The target is a STAS/SEC14 domain-containing protein from Bacteroidota.

Target sequence: MKNNLLYKIKKDSKGDYLYIKSDDIITLESKINLLESFKNNKALPRNLRIFDSAGSSKLSFTLSGVRELMKKATEVTEEFDSIKYAIILNTALYVAYVIFAETITANSKFSIKVFSTLKAAKIWLEK

Starting nanobody (VHH) binder, numbered sequentially: QVQLQESGGGLVQPGGSLRLSCAASGTTFPILLMGWYRQAPGKERELVASIVLDGGTFYAESVEGRFTISRDNVKNTLYLQMNSLKPEDTAMYYCRDLQHNSWGQGTQVTVSS

Folding the sequences together gives this model.
């Protein structure tokens, strides 16, 4: 079975981080599969940092889907000290969906934030 | 600076209906993501419903099927139609521009016999 490779491990001055090159269409299932891959994965840093290069990708899910995905994300993050998820998106409509995700995960160990540039996303991830 | 003004609150009997409005000003661009929150006495503000510029919606489980969020993108106005109101819906209702993190002053909804 081909499990569309979910991420590549890259390194910067703060250690390992995950790089994701998102497909043209991002589905709820694809992001749930990503989160499931973090469970019981002792190879991952306990302060996990994720860089998702989505660009012009379409988000194929509802605001209710975002709510459910963020619930899953916070549950998975219980195994970690923190997870920071930077997503680069250019499409204003889908930026709104990520802003919703940011809002409903405020004060959790899982943080998600949307950026328009690589530089801004990397600065946030290196904090 | 985006300014938000709610209206349409009031006193209503259980089972009744109200329609809240929120007029947005201080911007020439449509707001991408707006929502309604509520705060009952002694409780934290909670999200009630949200709507994206394209019409995509979210509802809290406690109000789904009874409340309908909508927007007029030309007027930059947000609405909440509240049907089948219950005493537990009693709260101050706030309009929020989630894109710019701006809040209105609130409008009171009271559901009692």
């Amino acid at each position: 079975m081909k499990n569309n490779l979910l991420y590549k491990i890259k390194k910067d001055s703060k250690g390992d981080y995950l790089y994701i090159k998102s497909d043209d269409i991002i589905t709820l299932e694809s992001k749930i599969n990503l989160l499931e891959s973090f469970k019981n994965n002792k190879a991952l840093p306990r302060n996990l940092r994720i860089f998702d290069s989505a660009g012009s990708s379409k988000l194929s899910f509802t605001l209710s889907g975002v709510r459910e995905l963020m619930k899953k994300a916070t549950e998975v993050t219980e195994e970690f000290d923190s997870i920071k998820y930077a997503i680069i998106l250019n499409t204003a409509l889908y930026v709104a969906y990520v802003i919703f995700a940011e809002t409903i995960t405020a004060n959790s160990k899982f943080s998600i934030k949307v950026f328009s540039t690589l530089k801004a996303a990397k600065i946030w991830l290196e904090k | 600076q985006v300014q938000l003004q709610e209206s349409g609150g009031g006193l209503v009997q259980p089972g009744g209906s109200l329609r809240l409005s929120c007029a947005a000003s201080g911007t020439t661009f449509p707001i991408l993501l707006m929502g309604w929150y509520r705060q009952a006495p002694g409780k934290e503000r909670e999200l009630v419903a949200s709507i994206v510029l394209d019409g995509g919606t979210f509802y809290a489980e406690s109000v789904e099927g009874r409340f309908t969020i909508s927007r007029d993108n030309v007027k930059n106005t947000l609405y909440l139609q509240m049907n089948s109101l219950k005493p537990e819906d009693t709260a101050m209702y706030y309009c929020r521009d989630l894109q710019h993190n701006s809040w209105g002053q609130g409008t009171q909804v009271t559901v009692s016999s």

No experiment stands behind the structures or binding outcomes here; all are computed predictions.

## Step 1: F58→D + L98→N

The binder's F58, in CDR2, rests against the target's L63, R67 and F100, while its L98, in CDR3, lies on target T103. If I had to sum up the prediction for F58→D + L98→N in a word, it'd be better.

D58 keeps the same neighbors and adds a salt bridge to R67, and N98 hydrogen-bonds to T103, although the binder's framework L47 loses contact with target F100. Each new side chain suits a polar partner, but we cannot divide the credit between them. This variant becomes the incumbent, the best design so far.

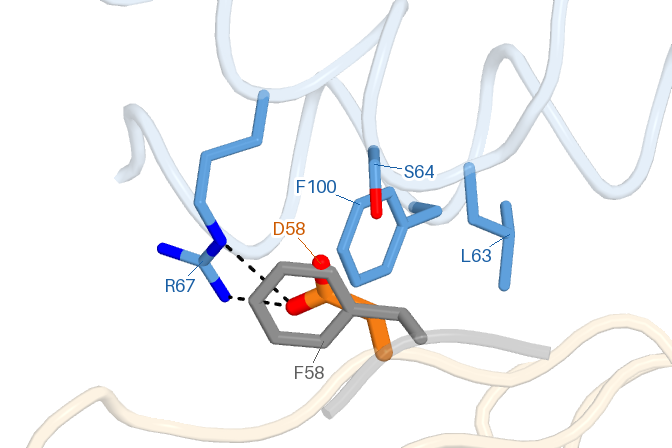
F58→D, with the old side chain gray, the new one orange, and target residues L63, S64, R67 and F100 blue. Each close-up shows one of several predicted models, with close polar atoms joined by dashes; the text follows the consensus of the predictions, so the two can differ.

## Step 2: V52→I

The binder's V52, in CDR2, sits against target L63 and Y97. Compared with the incumbent, V52→I produces about equivalent predicted binding.

Isoleucine keeps those contacts and also reaches target L93 and A96. This hydrophobic patch seems to have room for another methylene, but extra contact need not bring a gain. V52 stays.

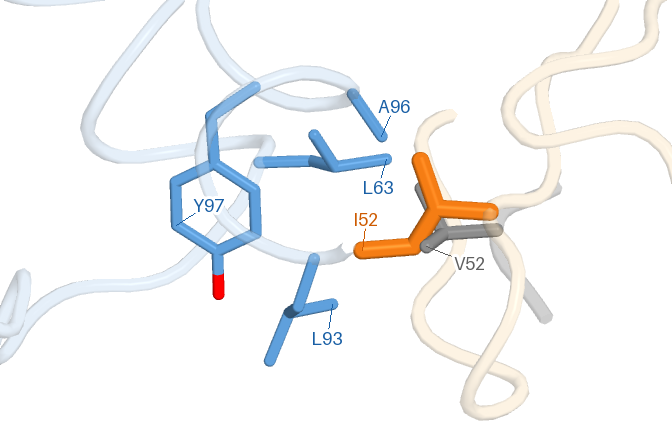
V52→I among target L63, L93, A96 and Y97.

## Step 3: L32→S + L33→N

In the binder's CDR1, L32 touches target A92, and L33 covers target I99 and F100. On this prediction, L32→S + L33→N would make binding much weaker.

The variant has no reliable placement on the target, so there are no new contacts to read. Polar side chains probably cover this nonpolar helical surface poorly, though either substitution could be responsible. Both leucines stay.

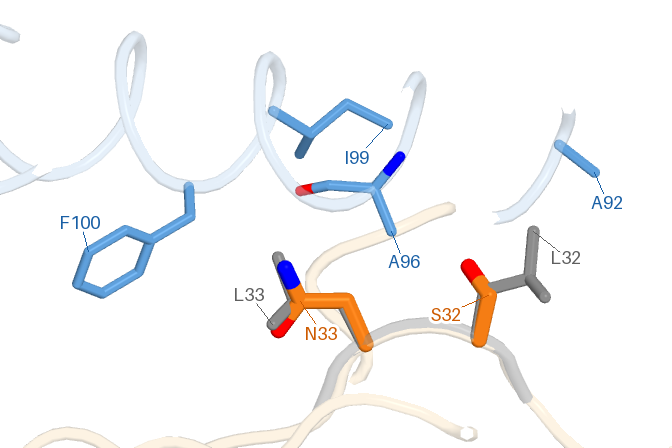
L32→S + L33→N, overlaid on the earlier design's pose, with target A92, A96, I99 and F100.

## Step 4: T57→V

The binder's T57, in CDR2, only grazes target L63 and S64. When T57→V is modeled, the complex is essentially unaffected.

Valine grazes the same residues. It has nearly threonine's shape, with a methyl in place of the hydroxyl, which suggests that the hydroxyl contributes little. The incumbent keeps T57.

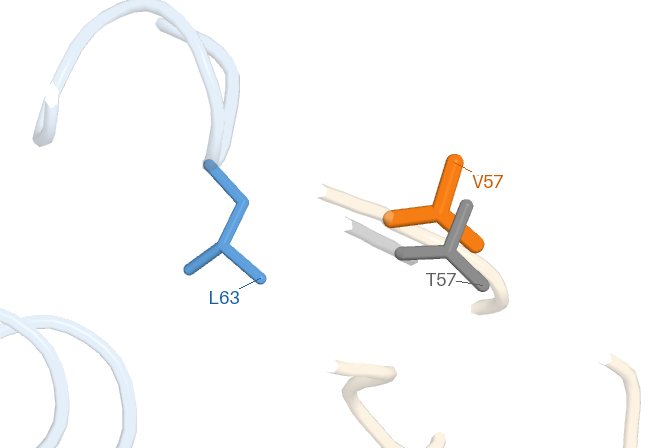
T57→V beside target L63.

## Step 5: V52→D

This substitution puts a negative charge where the binder's V52 meets target L63 and Y97. In brief, the prediction for V52→D is far worse.

No dependable binding arrangement emerges. A carboxylate in this hydrophobic patch would likely give up water without finding a positive partner, whereas binder D58 has target R67 to pair with. V52 is retained.

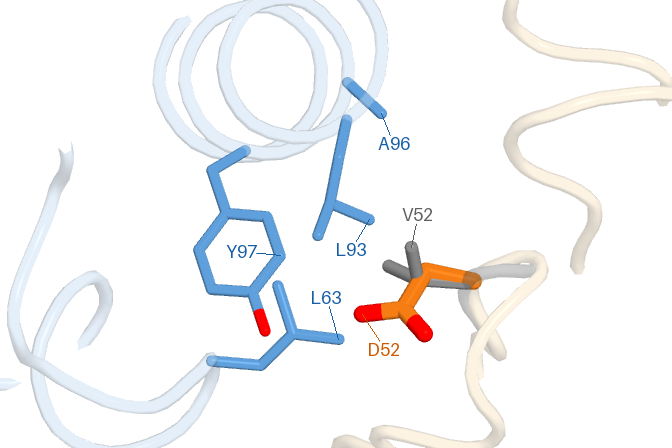
V52→D, superimposed on the earlier design's pose, with target L63, L93, A96 and Y97.

## Step 6: T57→W

A large aromatic ring replaces the binder's T57, which brushes target L63 and S64. Against the incumbent, T57→W produces looser predicted binding.

Tryptophan makes the same marginal contacts, so they do not explain the loss. Perhaps the loop accommodates small, beta-branched threonine and valine more easily. T57 stays.

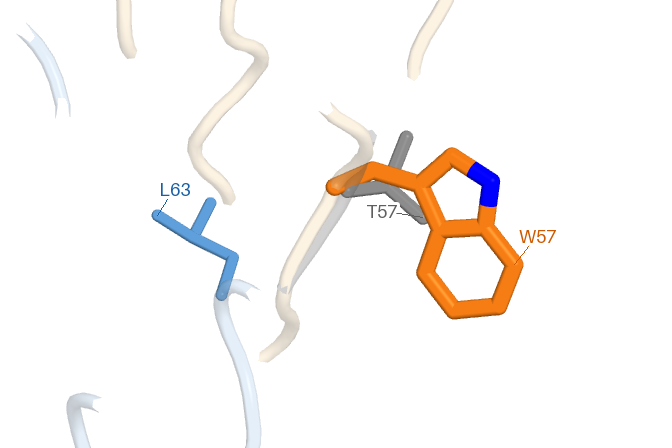
T57→W next to target L63.

## Step 7: V52→L + D58→Y

The binder's V52 contacts target L63 and Y97; its D58 lies against target L63, R67 and F100 and forms the salt bridge to R67. On this prediction, V52→L + D58→Y would weaken binding greatly.

The binder's position becomes uncertain. Tyrosine cannot make the salt bridge, but the starting design managed with phenylalanine there, so leucine's different branching at 52 may also matter. Neither substitution is kept.

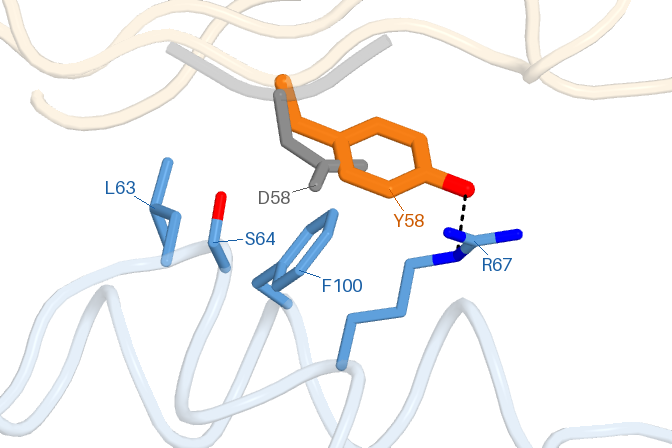
D58→Y with target L63, S64, R67 and F100.

## Step 8: L32→I + R96→Y

The binder's L32 rests on target A92, and its R96, in CDR3, just reaches target T103. When L32→I + R96→Y is modeled, the complex is strongly destabilized.

There is no trustworthy pose to inspect, and the small original contacts do not account for so large a loss. Isoleucine may fit differently, or R96 may support the binder's own loop structure. The incumbent stands.

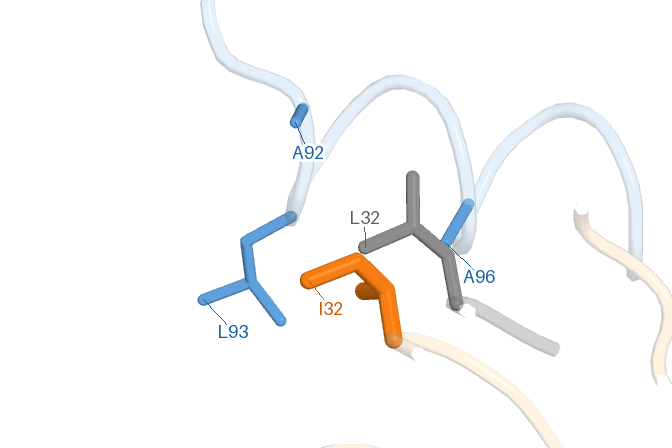
L32→I near target A92, L93 and A96.

## Step 9: L32→Y + L33→T

Here the substitutions fall on the binder's L32, against target A92, and L33, against target I99 and F100. Summed up briefly, the predicted result of L32→Y + L33→T is much worse.

The variant finds no convincing position on the target. Tyrosine may be too bulky at 32, or threonine too short and polar at 33; the pair does not tell us which. The leucines remain.

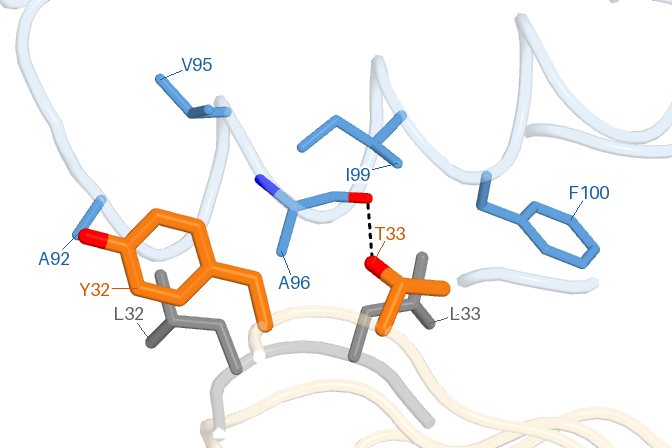
L32→Y + L33→T with target A92, V95, A96, I99 and F100.

## Step 10: N98→R

The binder's N98 hydrogen-bonds to target T103. Relative to the incumbent, N98→R produces far looser predicted binding.

The complex can no longer be modeled with confidence. Losing the hydrogen bond is probably not the whole reason, since the starting leucine lacked it too. Arginine's length and charge may be hard to accommodate near target I99, F100 and T103. N98 stays.

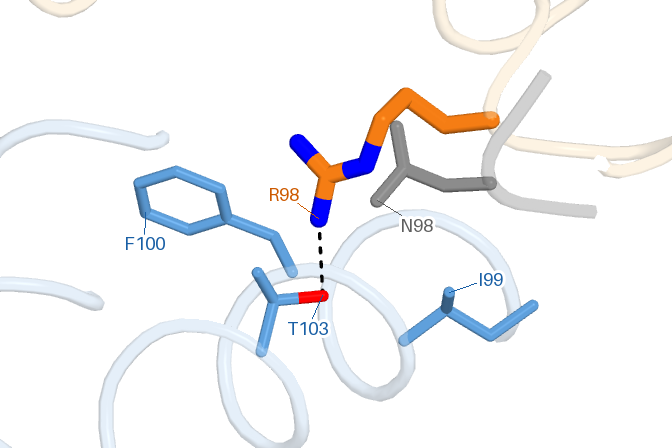
N98→R beside target I99, F100 and T103.

## Step 11: L32→Q + R96→G

The binder's L32 lies on target A92, while its R96 makes only glancing contact with target T103. On this prediction, L32→Q + R96→G would make binding far weaker.

No clear docking arrangement results. Glutamine brings a polar amide to a nonpolar contact, and glycine may loosen the base of CDR3. Neither position is tested alone, so the cause is unresolved, and both keep their residues.

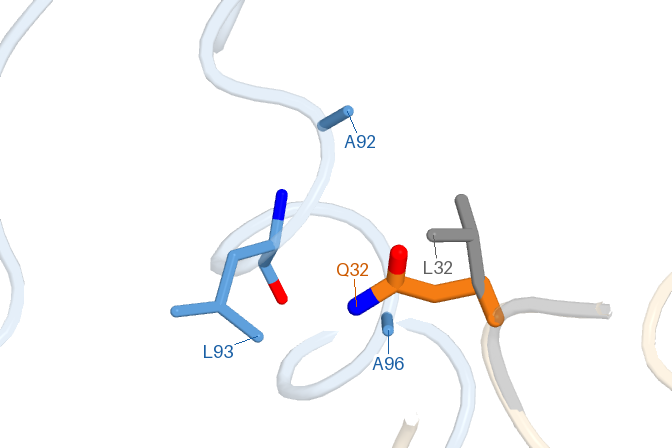
L32→Q, placed on the earlier design's pose, with target A92, L93 and A96.

## Step 12: G56→S

The binder's G56, in CDR2, makes only faint contact with target L63. When G56→S is modeled, the complex is stabilized.

Serine hydrogen-bonds to the backbone of L63, and binder D54 gains contact with target Y97. The small polar side chain probably anchors the loop and helps seat its neighbors. Notice that even a hydrophobic target residue offers polar partners through its backbone. S56 joins the incumbent.

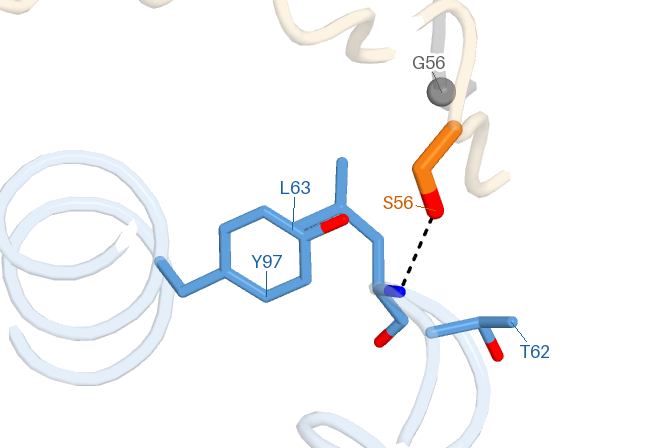
G56→S with target T62, L63 and Y97.

## Step 13: Q99→M

The binder's Q99, in CDR3, has no consistent contact with the target. If I had to give the prediction for Q99→M a single word, it'd be better.

Methionine settles against target A96 and I99. It is about as long as glutamine but nonpolar, so it likely extends the hydrophobic interface where an amide had little to gain. M99 is carried forward.

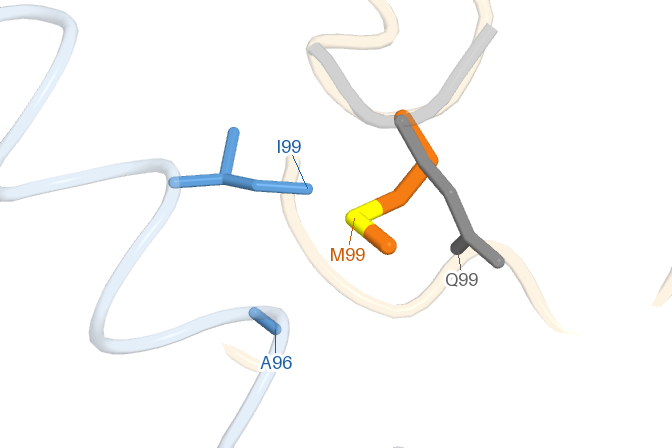
Q99→M against target A96 and I99.

## Step 14: N98→F

In the current incumbent, binder N98 only skims target I99 and T103. Compared with that design, N98→F produces roughly equivalent predicted binding.

The ring lies on T103 without a net benefit. Position 98 evidently accepts quite different uncharged side chains, which suggests that arginine's difficulty lay more in charge or reach than in bulk. N98 is kept.

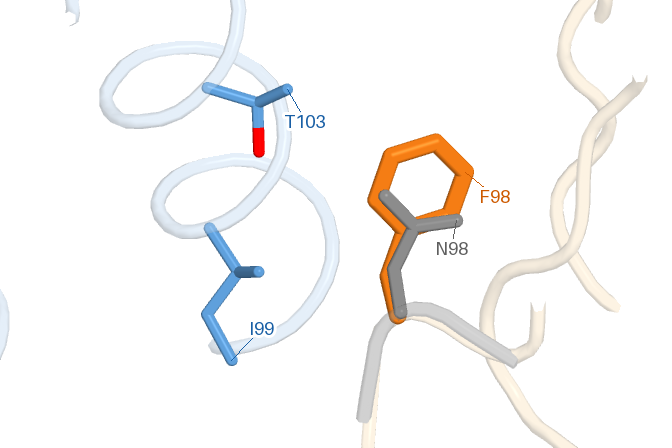
N98→F with target I99 and T103.

## Step 15: S56→T + T57→N

The binder's S56 hydrogen-bonds to the backbone of target L63, and T57 now makes a backbone hydrogen bond with target S64. On this prediction, S56→T + T57→N would make binding much weaker.

The model cannot place this variant reliably. Threonine's extra methyl may crowd position 56, or asparagine may alter the loop's shape at 57; either could disturb bonds that depend on precise geometry. The incumbent is unchanged.

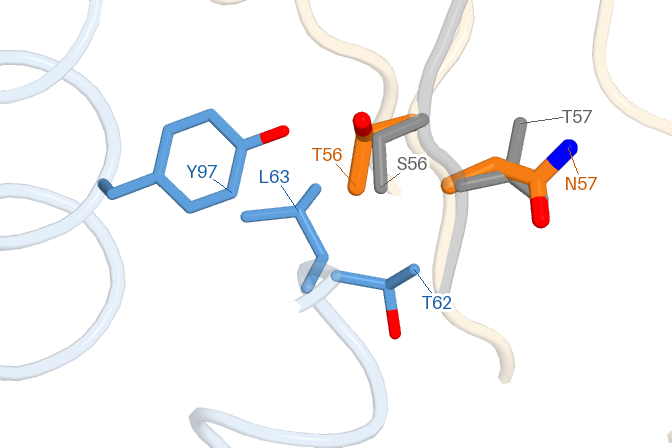
S56→T + T57→N, overlaid on the earlier design's pose, with target T62, L63 and Y97.

## Step 16: F29→E

The binder's F29, in CDR1, makes no lasting contact with the target. When F29→E is modeled, the complex is about as stable as before.

Glutamate also stays clear of the target, which probably explains why so drastic a chemical change matters so little. F29 remains.

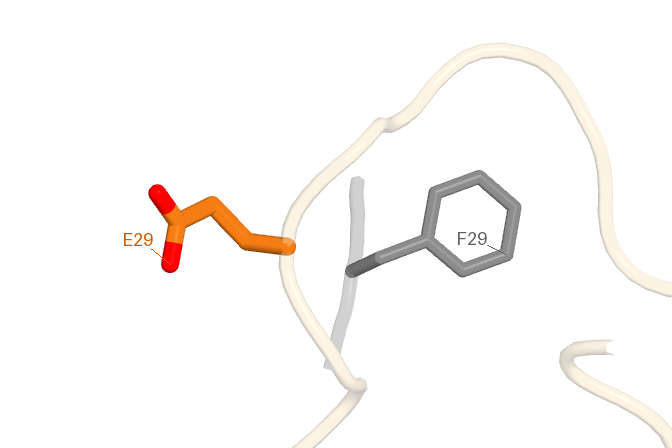
F29→E, with no target residue close enough to be drawn.

## Step 17: M99→F

The binder's M99 lies against target A96 and I99. In a word, the prediction for M99→F is worse.

Phenylalanine keeps I99 but trades A96 for target V95. Hydrophobicity alone seems insufficient: a flexible chain may follow this helix surface more closely than a rigid ring can. M99 stays.

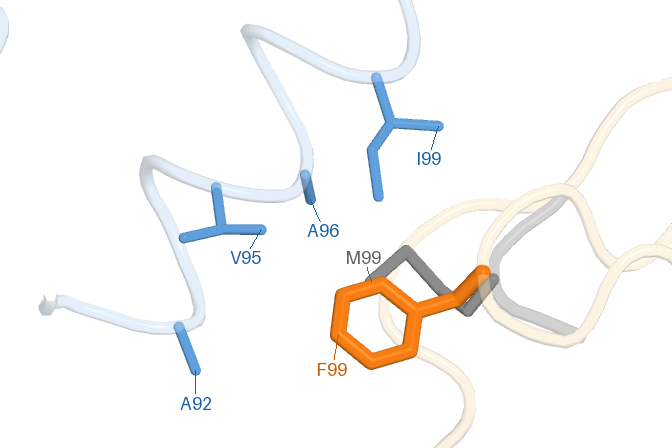
M99→F with target A92, V95, A96 and I99.

## Step 18: V52→Y

An aromatic side chain replaces the binder's V52, which sits against target L63 and Y97. Set against the incumbent, V52→Y produces far looser predicted binding.

No credible pose is found. A site that accepts valine and isoleucine is probably too confined for tyrosine, and V52 is retained.

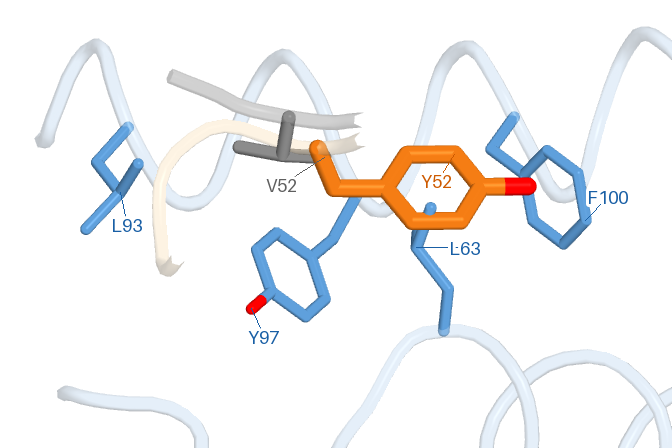
V52→Y, superimposed on the earlier design's pose, with target L63, L93, Y97 and F100.

## The final design

The best design overall carries F58→D + L98→N + G56→S + Q99→M. Its modeled interface is confident, and it is predicted to bind far better than the starting nanobody.

Final sequence: QVQLQESGGGLVQPGGSLRLSCAASGTTFPILLMGWYRQAPGKERELVASIVLDGSTDYAESVEGRFTISRDNVKNTLYLQMNSLKPEDTAMYYCRDNMHNSWGQGTQVTVSS

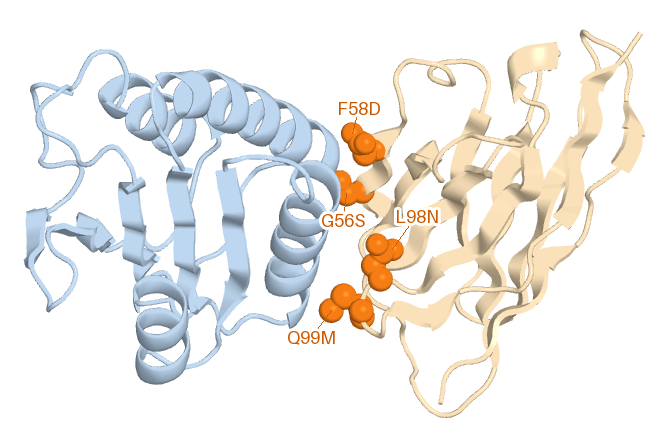
The whole final complex, with the target pale blue, the binder pale orange, and side chains that differ from the start as orange spheres.

## What this target wants from a binder

The predictions favor aliphatic side chains over the target's largely hydrophobic helical surface. Binder L32 covers target A92, and L33 covers A96, I99 and F100, with binder S50 also against F100. Keeping both leucines is the cautious choice, although they were only replaced in paired substitutions. Binder position 52 favors a compact, beta-branched valine or isoleucine against target L63 and Y97, and position 99 favors flexible methionine against target A96 and I99.

Around that surface, the predictions favor short polar side chains with specific partners. Binder S56 bonds to the backbone of target L63, and D54 lies against target L93 and Y97, hydrogen-bonding to the latter. Binder D58 pairs with target R67, though its benefit was never separated from that of N98. Binder position 57 bonds to target S64 through the backbone, and earlier accepted valine as readily as threonine.

There is latitude at binder position 29, and at 98 for uncharged residues. The predictions argue against aspartate or tyrosine at 52, arginine at 98 and, less severely, tryptophan at 57 or phenylalanine at 99.